The surface this binder covers has two parts: a helix rich in phenylalanine near the target's N terminus, and a beta-sheet edge with a short helix beside it. The target is the PTS transporter subunit EIIB from Fusobacterium, or possibly one domain of it, and the minibinder has 66 residues in four helices. Every structure here is computed, and every effect on binding is judged from those models rather than measured.

Target: MKDTEKRGRLSSFFKSFSDKIQGKEAPKKIDTSKMSDDDFCELVIKELGGFENLILVDSCITRLRIEVKETEKINSEKIEALGSEGIIKVGENRLQIIFGDKAALIEKHYNKIKKDIEERLHHHSK

Starting binder: EPLYERFFREFLRRRARGDYIFEEEEFDRFYRDLLREGYTFDEIMRFFRENEELRYMYYYLLDKYQ

Backbone model:
């Protein structure tokens, strides 16, 4: 059974919490409106610790799902500034980043980089 | 103090240090604590949806429990 006092207390708590967040400066948004998709994806990958930090990358609906070598290399403030709606650690070195329709774009770009690197290594091996 | 207050205090501390990652297990405990206090899923979702800084918690719950 719901208690009106409990609901008022929770609503008051969330209001106070929201006010405390607003009183602390949110990360400044990076203006990506004139940035190419490739440049945007390159910057996201950089702030995830670079290509070398990424073990697995795929996407599902609105989420970019990653496994990384070192979580500490992720610049979560910059990822938020690039338009992430949330960064969720779901296991050791595994994260899900809510990026909306950008999630698939980032995955595609990652796979392009991976393919390019694999082709260069194959060509070099002669 | 209630568990949900400890969660938010830690959340604020991390953000002040530039850490914008939240732990799934900590959030799941927070959510279960709200249920134990008698709030329904719909009430909790409404609170997160209506507060912009908490909206990603809404999307997390929607995806996990939809």
């Amino acid at each position: 059974m719901k208690d009106t006092e409990k609901r008022g207390r929770l609503s008051s708590f969330f209001k106070s919490f929201s006010d405390k967040i607003q009183g602390k400066e949110a990360p400044k948004k990076i203006d990506t409106s004139k940035m190419s998709d490739d440049d945007f994806c390159e910057l996201v990958i950089k702030e995830l610790g670079g290509f070398e930090n990424l073990i697995l990358v795929d996407s599902c609906i609105t989420r970019l799902r990653i496994e990384v070598k070192e979580t500490e290399k992720i610049n979560s403030e910059k990822i938020e500034a690039l338009g992430s709606e949330g960064i969720i650690k779901v296991g050791e070195n595994r994260l899900q980043i809510i990026f909306g329709d950008k999630a698939a774009l980032i995955e595609k770009h990652y796979n392009k980089i991976k393919k390019d690197i694999e082709e260069r290594l194959h060509h070099h091996s002669k | 103090e209630p568990l949900y207050e400890r969660f938010f205090r830690e959340f604020l501390r991390r953000r002040a240090r530039g850490d914008y990652i939240f732990e799934e297990e900590e959030f799941d405990r927070f959510y279960r604590d709200l249920l134990r206090e008698g709030y329904t899923f719909d009430e909790i979702m409404r609170f997160f949806r209506e507060n912009e800084e908490l909206r990603y918690m809404y999307y997390y719950l929607l995806d996990k429990y939809q």

Q: Binder loop residue Tyr20 rests against target Pro27, Ser76, Glu77 and Glu80 and forms a backbone hydrogen bond with Ser76, while nearby Glu23 leans on target Lys89. Which way does predicted binding move with Tyr20Trp and Glu23Gly?

A: Downward, and the binder cannot be placed reliably. Tryptophan may be too bulky or glycine may loosen the loop, but the pair cannot be separated. We keep the starting design.

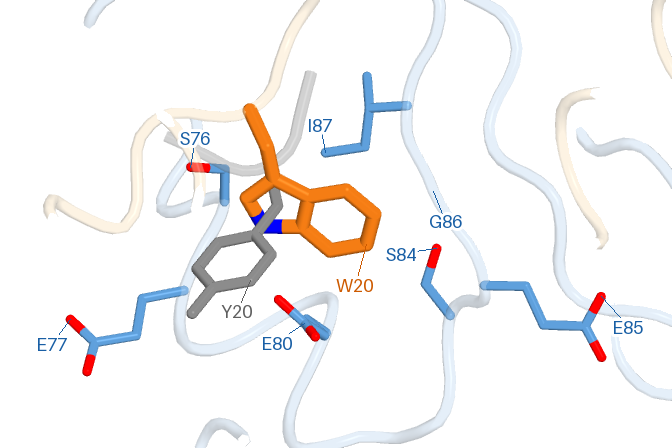
Tyr20Trp near target Ser76, Glu77 and Glu80, with the old side chain gray, the new one orange and target residues blue. Only one of the repeated predictions is pictured each time, with dashes for its possible hydrogen bonds; the discussion ignores those that don't recur across predictions.

Q: Arg15, in the binder's first helix, just grazes target Glu80. Does Arg15Glu enhance modelled binding?

A: No, it diminishes it, leaving the pose uncertain. A negative charge near Glu80 is plausibly repelled where arginine was attracted.

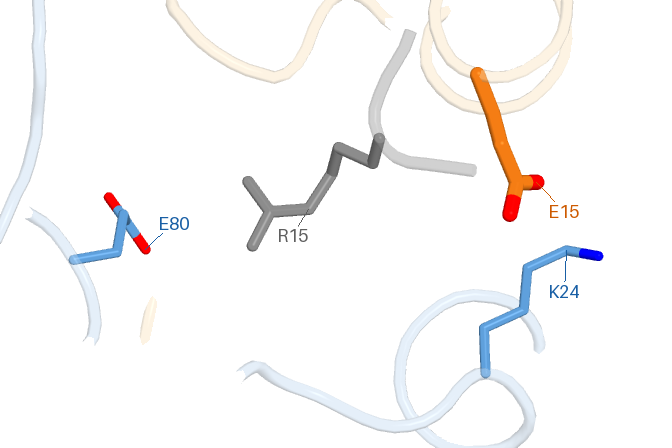
Arg15Glu, laid onto the earlier pose, with target Lys24 and Glu80.

Q: Phe48, in the binder's third helix, packs against target Phe14. Does Phe48Tyr leave predicted binding unchanged?

A: No, it goes down, and no dependable pose emerges. The added hydroxyl may be hard to accommodate in oily surroundings.

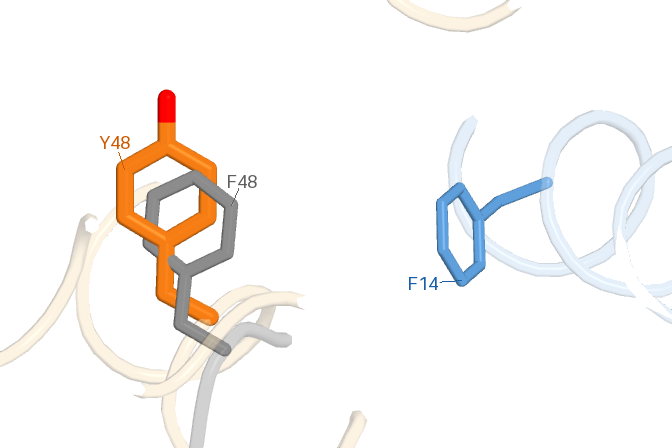
Phe48Tyr beside target Phe14.

Q: Binder Tyr20 lies against target Pro27 and the Ser76 helix. In the same loop, Phe22 touches target Ile88 and pairs its backbone with Ile87 and Lys89. What do we expect from Tyr20Leu with Phe22Trp?

A: Binding is likely impaired, and the placement is doubtful. Tryptophan might crowd the strand pairing, or leucine might cover too little surface; this mutant cannot tell us which.

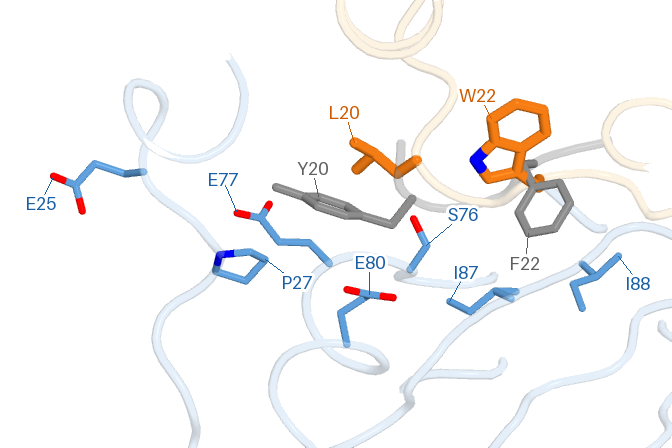
Tyr20Leu and Phe22Trp, laid onto the earlier pose, near target Ser76, Glu80, Ile87 and Ile88.

Q: Glu53, in the binder's fourth helix, hydrogen-bonds to target Ser18 and Gln22 and touches target Ile21. Is Glu53Leu predicted to strengthen or weaken binding?

A: Neither; it stays about the same. Leucine keeps the contact with target Ile21 but loses both hydrogen bonds, which suggests they add little overall. We retain glutamate.

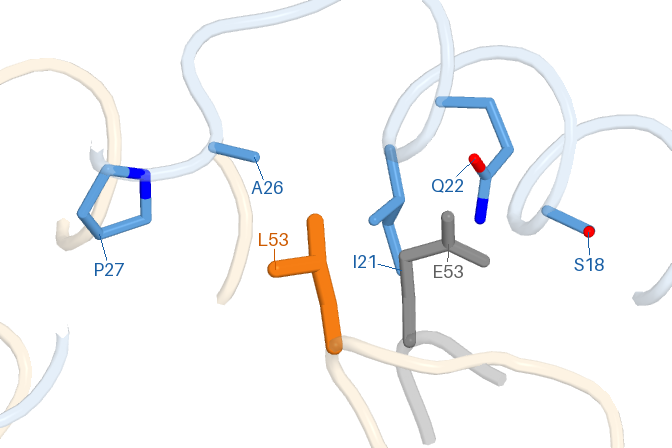
Glu53Leu with target Ser18, Ile21 and Gln22.

Q: Return to binder Phe48, lying on target Phe14. How does Phe48Glu affect computed binding strength?

A: It falls sharply, with no trustworthy pose. A charge in nonpolar surroundings is probably much costlier than tyrosine's hydroxyl, whether the harm is to the interface or to the binder's own core.

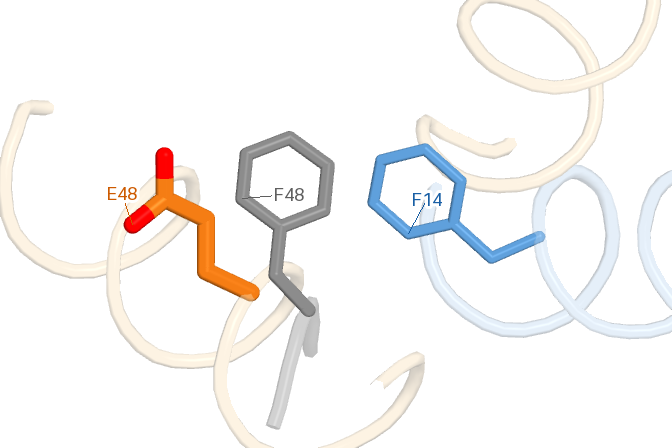
Phe48Glu, laid onto the earlier pose, beside target Phe14.

Q: Leu34, in the binder's second helix, only brushes target Leu10 and Phe14. Where does Leu34Asn take predicted binding?

A: Downward, and the pose becomes unreliable. Asparagine is polar and a poor helix former, so it may unsettle the binder surface that receives these hydrophobic residues.

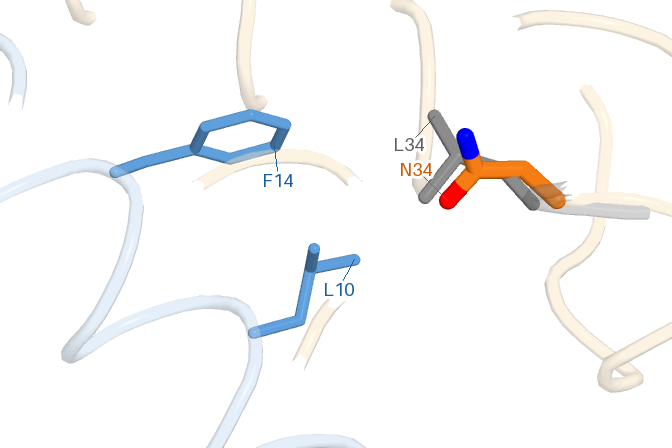
Leu34Asn, laid onto the earlier pose, with target Leu10 and Phe14.

Q: Phe11, in the binder's first helix, contacts target Phe17 and Ile21. Is modelled binding enhanced by Phe11Val?

A: No, it is essentially unaltered. Valine still reaches Phe17 but misses target Ile21, so the large ring seems dispensable. The starting design remains our reference.

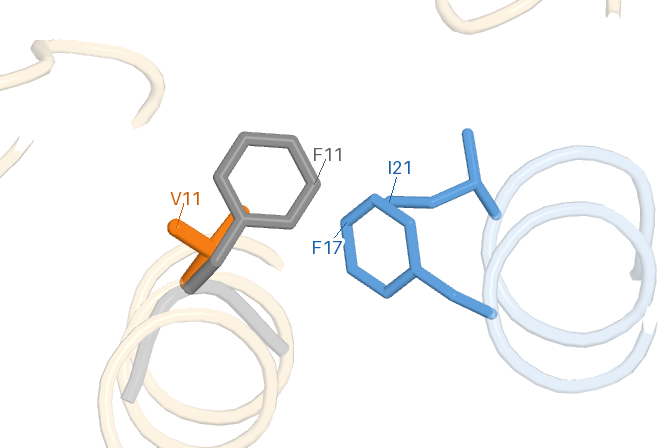
Phe11Val with target Phe17 and Ile21.

Q: Binder Phe22 pairs its backbone with target Ile87 and Lys89 and lays its ring on Ile88. Does Phe22Ile leave predicted binding unchanged?

A: No, it goes up, giving a new best design so far. The backbone bonds persist, although the Ile88 contact goes. Elsewhere, binder Leu34 settles onto target Phe14 while Phe48 leaves it. Isoleucine branches at its beta carbon and favors extended backbones, so it may steady the pairing with the sheet edge.

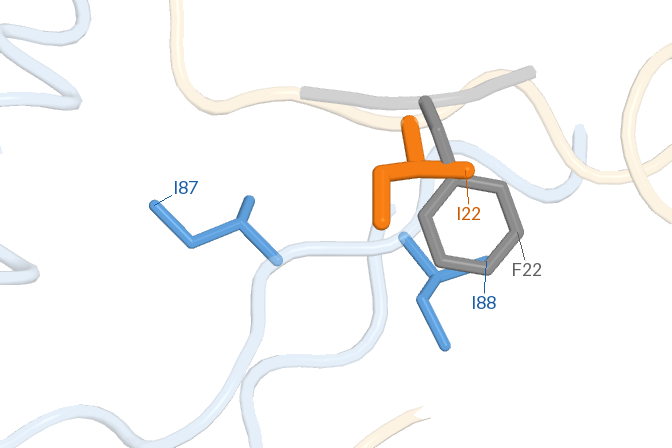
Phe22Ile beside target Ile87 and Ile88.

Q: Tyr56, in the binder's fourth helix, lies over target Glu85, Gly86 and Ile98. What is expected of Tyr56Val against the best design so far?

A: Binding is likely improved, and we carry Val56 forward. It touches target Gly86, Ile88 and Ile98 and makes a backbone hydrogen bond with Glu85, while binder Tyr59 also reaches Ile98. The smaller side chain probably lets the helix sit closer to the sheet.

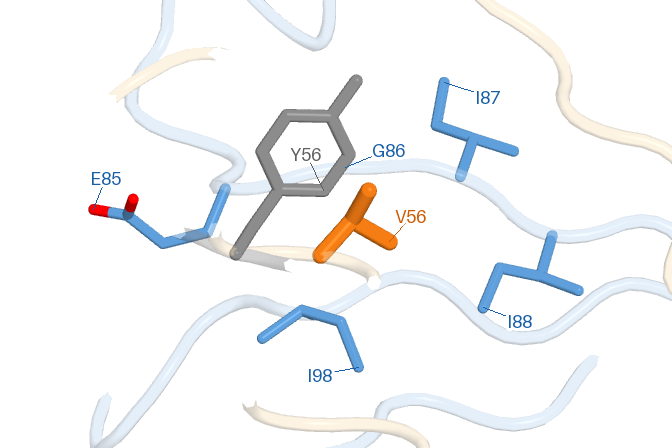
Tyr56Val with target Glu85, Gly86, Ile88 and Ile98.

Q: Asp63, near the binder's C terminus, forms a salt bridge with target Arg63. Should Asp63Glu strengthen or weaken modelled binding?

A: Neither, to any clear degree. Glutamate keeps the bridge and adds hydrogen bonds to target Thr62, while binder Val56 loses Ile98. Either acid seems to serve, and aspartate stays.

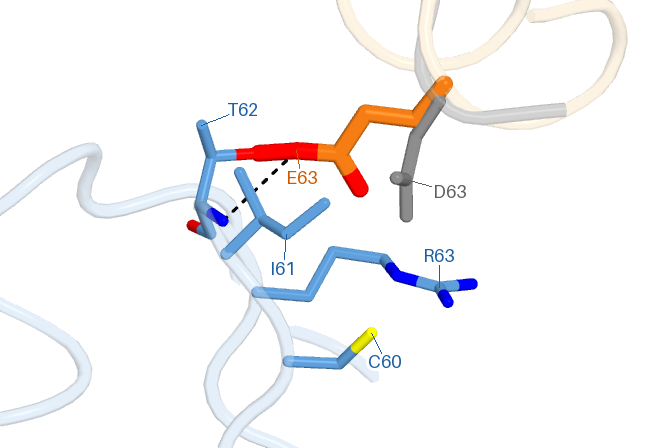
Asp63Glu with target Thr62 and Arg63.

Q: The binder's loop residue Ile21 nestles among target Ser76, Ile87, Lys89 and Leu95, and its second-helix Glu37 now only skims target Lys6. What is the predicted impact of Ile21His with Glu37Gln?

A: Binding strength decreases. Histidine keeps Ile87 and Lys89 but loses Ser76 and Leu95, while glutamine stays marginal at Lys6. A polar ring may fit this largely hydrophobic pocket poorly, though the lost charge could also matter.

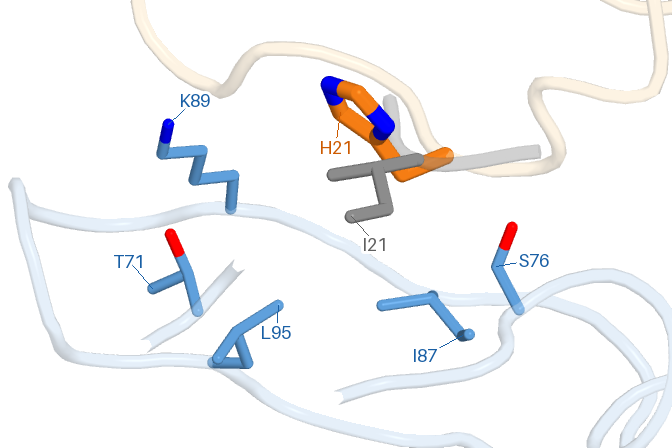
Binder Ile21His among target Ser76, Ile87, Lys89 and Leu95.

Q: Leu61, in the binder's fourth helix, has no lasting contact with the target. Which way does computed binding move with Leu61Lys?

A: Nowhere; it stays flat. Lysine makes no stable contact either, as we might expect away from the interface, and it is not adopted.

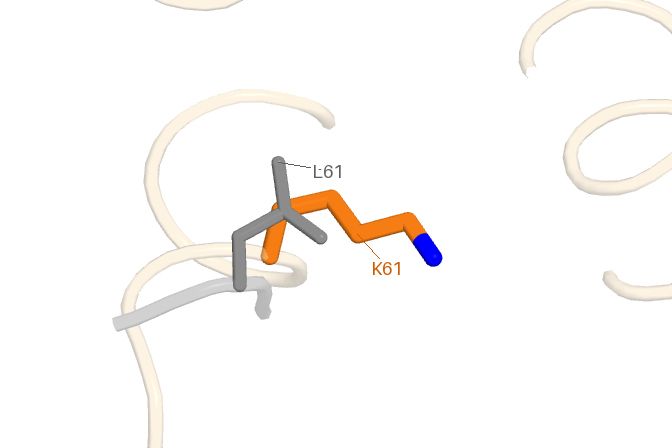
Leu61Lys, with no target residue close enough to be drawn.

Q: Binder Arg15 now grazes target Glu25, and Gly38, in the loop after the second helix, has no regular partner. Do Arg15Gln and Gly38Ala enhance predicted binding?

A: No, they diminish it. Glutamine holds no contact, and alanine just brushes target Asp3 and Lys6. These small changes explain little. Position 15 may need its positive charge, as Arg15Glu also suggests, or the turn may need glycine's flexibility.

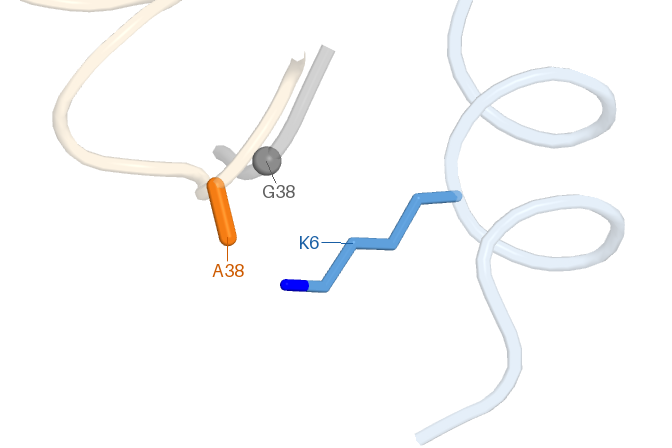
Gly38Ala near target Lys6.

Q: Binder loop residue Glu23 rests on target Lys89, and Glu52, in the fourth helix, lightly touches target Lys29. Do Glu23Asp and Glu52Arg leave modelled binding unchanged?

A: No, it goes up, and both join the best design so far. Yet aspartate hardly reaches Lys89, and arginine puts a positive charge near the positive Lys29. The contacts do not explain the gain, and neither mutation can be credited alone.

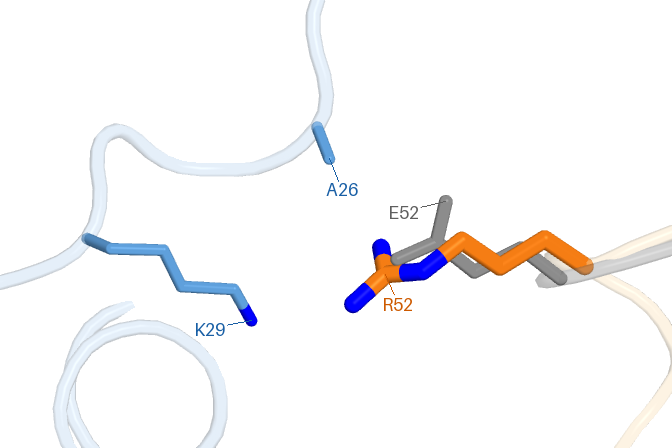
Glu52Arg near target Ala26 and Lys29.

Q: Phe8, in the binder's first helix, contacts target Phe13, Phe17 and Lys20. Binder Tyr20 still lies on target Pro27, Ser76, Glu77 and Glu80. What should we expect from Phe8Leu with Tyr20Leu?

A: Binding is likely improved, and we keep both. The pose shifts: Leu8 meets target Phe13 and Phe14, binder Leu12 gains Phe14 and Ser18, and binder Arg9 reaches Phe17. Leu20 gives up Pro27 but retains its other partners and the backbone bond to Ser76.

Smaller side chains may let the helices mesh differently, though neither mutation is isolated. Tyr20Leu was also in an earlier, poorer mutant, so that loss may have come from Phe22Trp or from the different background.

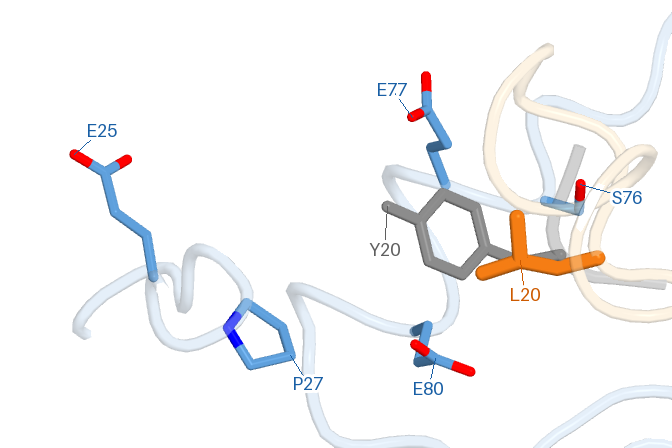
Tyr20Leu with target Pro27, Ser76, Glu77 and Glu80.

Q: Arg55, in the binder's fourth helix, lies against target Glu85. Is Arg55Asp predicted to strengthen or weaken binding?

A: To weaken it. Aspartate scarcely touches Glu85, and binder Arg52 loses its contact with target Pro27. A short acid facing another acid probably costs both packing and charge attraction, so Arg55 stays.

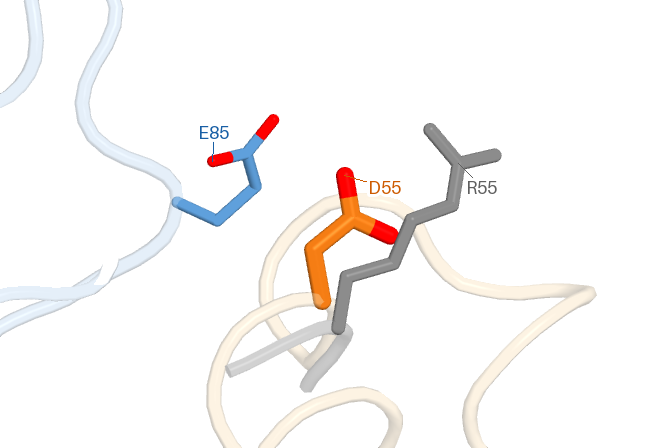
Arg55Asp beside target Glu85.

Q: Asn51, in the loop before the binder's fourth helix, touches target Phe14. How does Asn51Arg affect computed binding strength?

A: It is about unaffected, so we keep asparagine. Arginine holds on to Phe14 and hydrogen-bonds to target Ser11, while binder Glu53 trades its bond to Ser18 for one to Gln22. The gains may simply be offset, with binder Arg52 also leaving target Pro27.

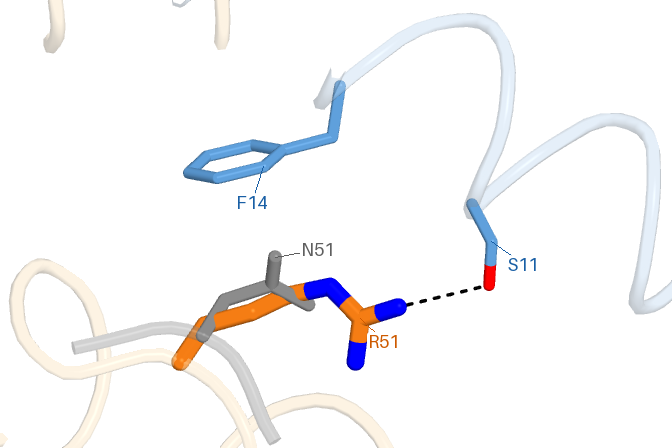
Asn51Arg with target Ser11 and Phe14.

The best design overall carries Phe8Leu, Tyr20Leu, Phe22Ile, Glu23Asp, Glu52Arg and Tyr56Val. It is predicted to bind far better than the starting design, and its interface is modelled with confidence.

Final binder: EPLYERFLREFLRRRARGDLIIDEEEFDRFYRDLLREGYTFDEIMRFFRENRELRVMYYYLLDKYQ

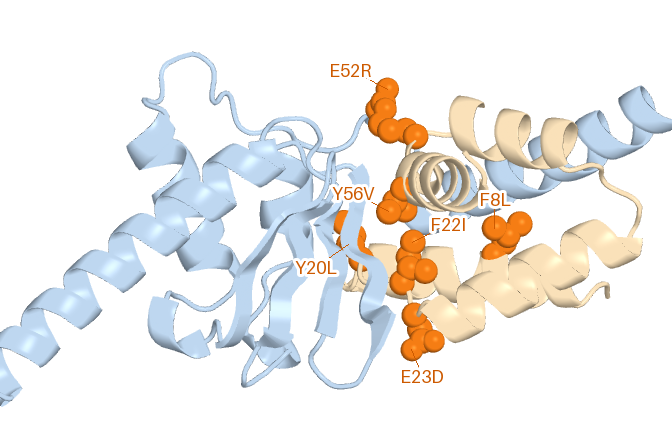
The whole final complex, with the target pale blue, the binder pale orange and the side chains that differ from the start as orange spheres.

So what does this target want from a binder? Along its N-terminal helix, the predictions favor a hydrophobic cradle for target Leu10, Phe13, Phe14 and Phe17, supplied largely by binder Leu8, Leu12, Leu34, Tyr39, Phe47 and Leu54. They also favor keeping binder Phe48, although it no longer contacts the target directly. Polar replacements at binder positions 34 and 48 are best avoided, especially an acid at 48.

At the sheet edge, the models favor backbone pairing of binder residues 22 and 24 with target Ile87 and Lys89, with isoleucine preferred to phenylalanine at 22. Binder Ile21 fills the neighboring pocket at target Leu95, and binder Leu20 lies against the Ser76 helix. A compact valine at binder position 56 suits target Gly86, Ile88 and Ile98 better than tyrosine does. Both mutants with tryptophan in the pairing loop fare worse, though each carries a second mutation.

Around the rim, the predictions favor arginine over an acid at binder positions 15 and 55, which face target Glu80 and Glu85, and they accept either acid opposite target Arg63. Extra hydrogen bonds at the rim bring no clear predicted gain. The models mainly reward well-fitted hydrophobic side chains, often smaller than the aromatics they replace, around a preserved backbone pairing.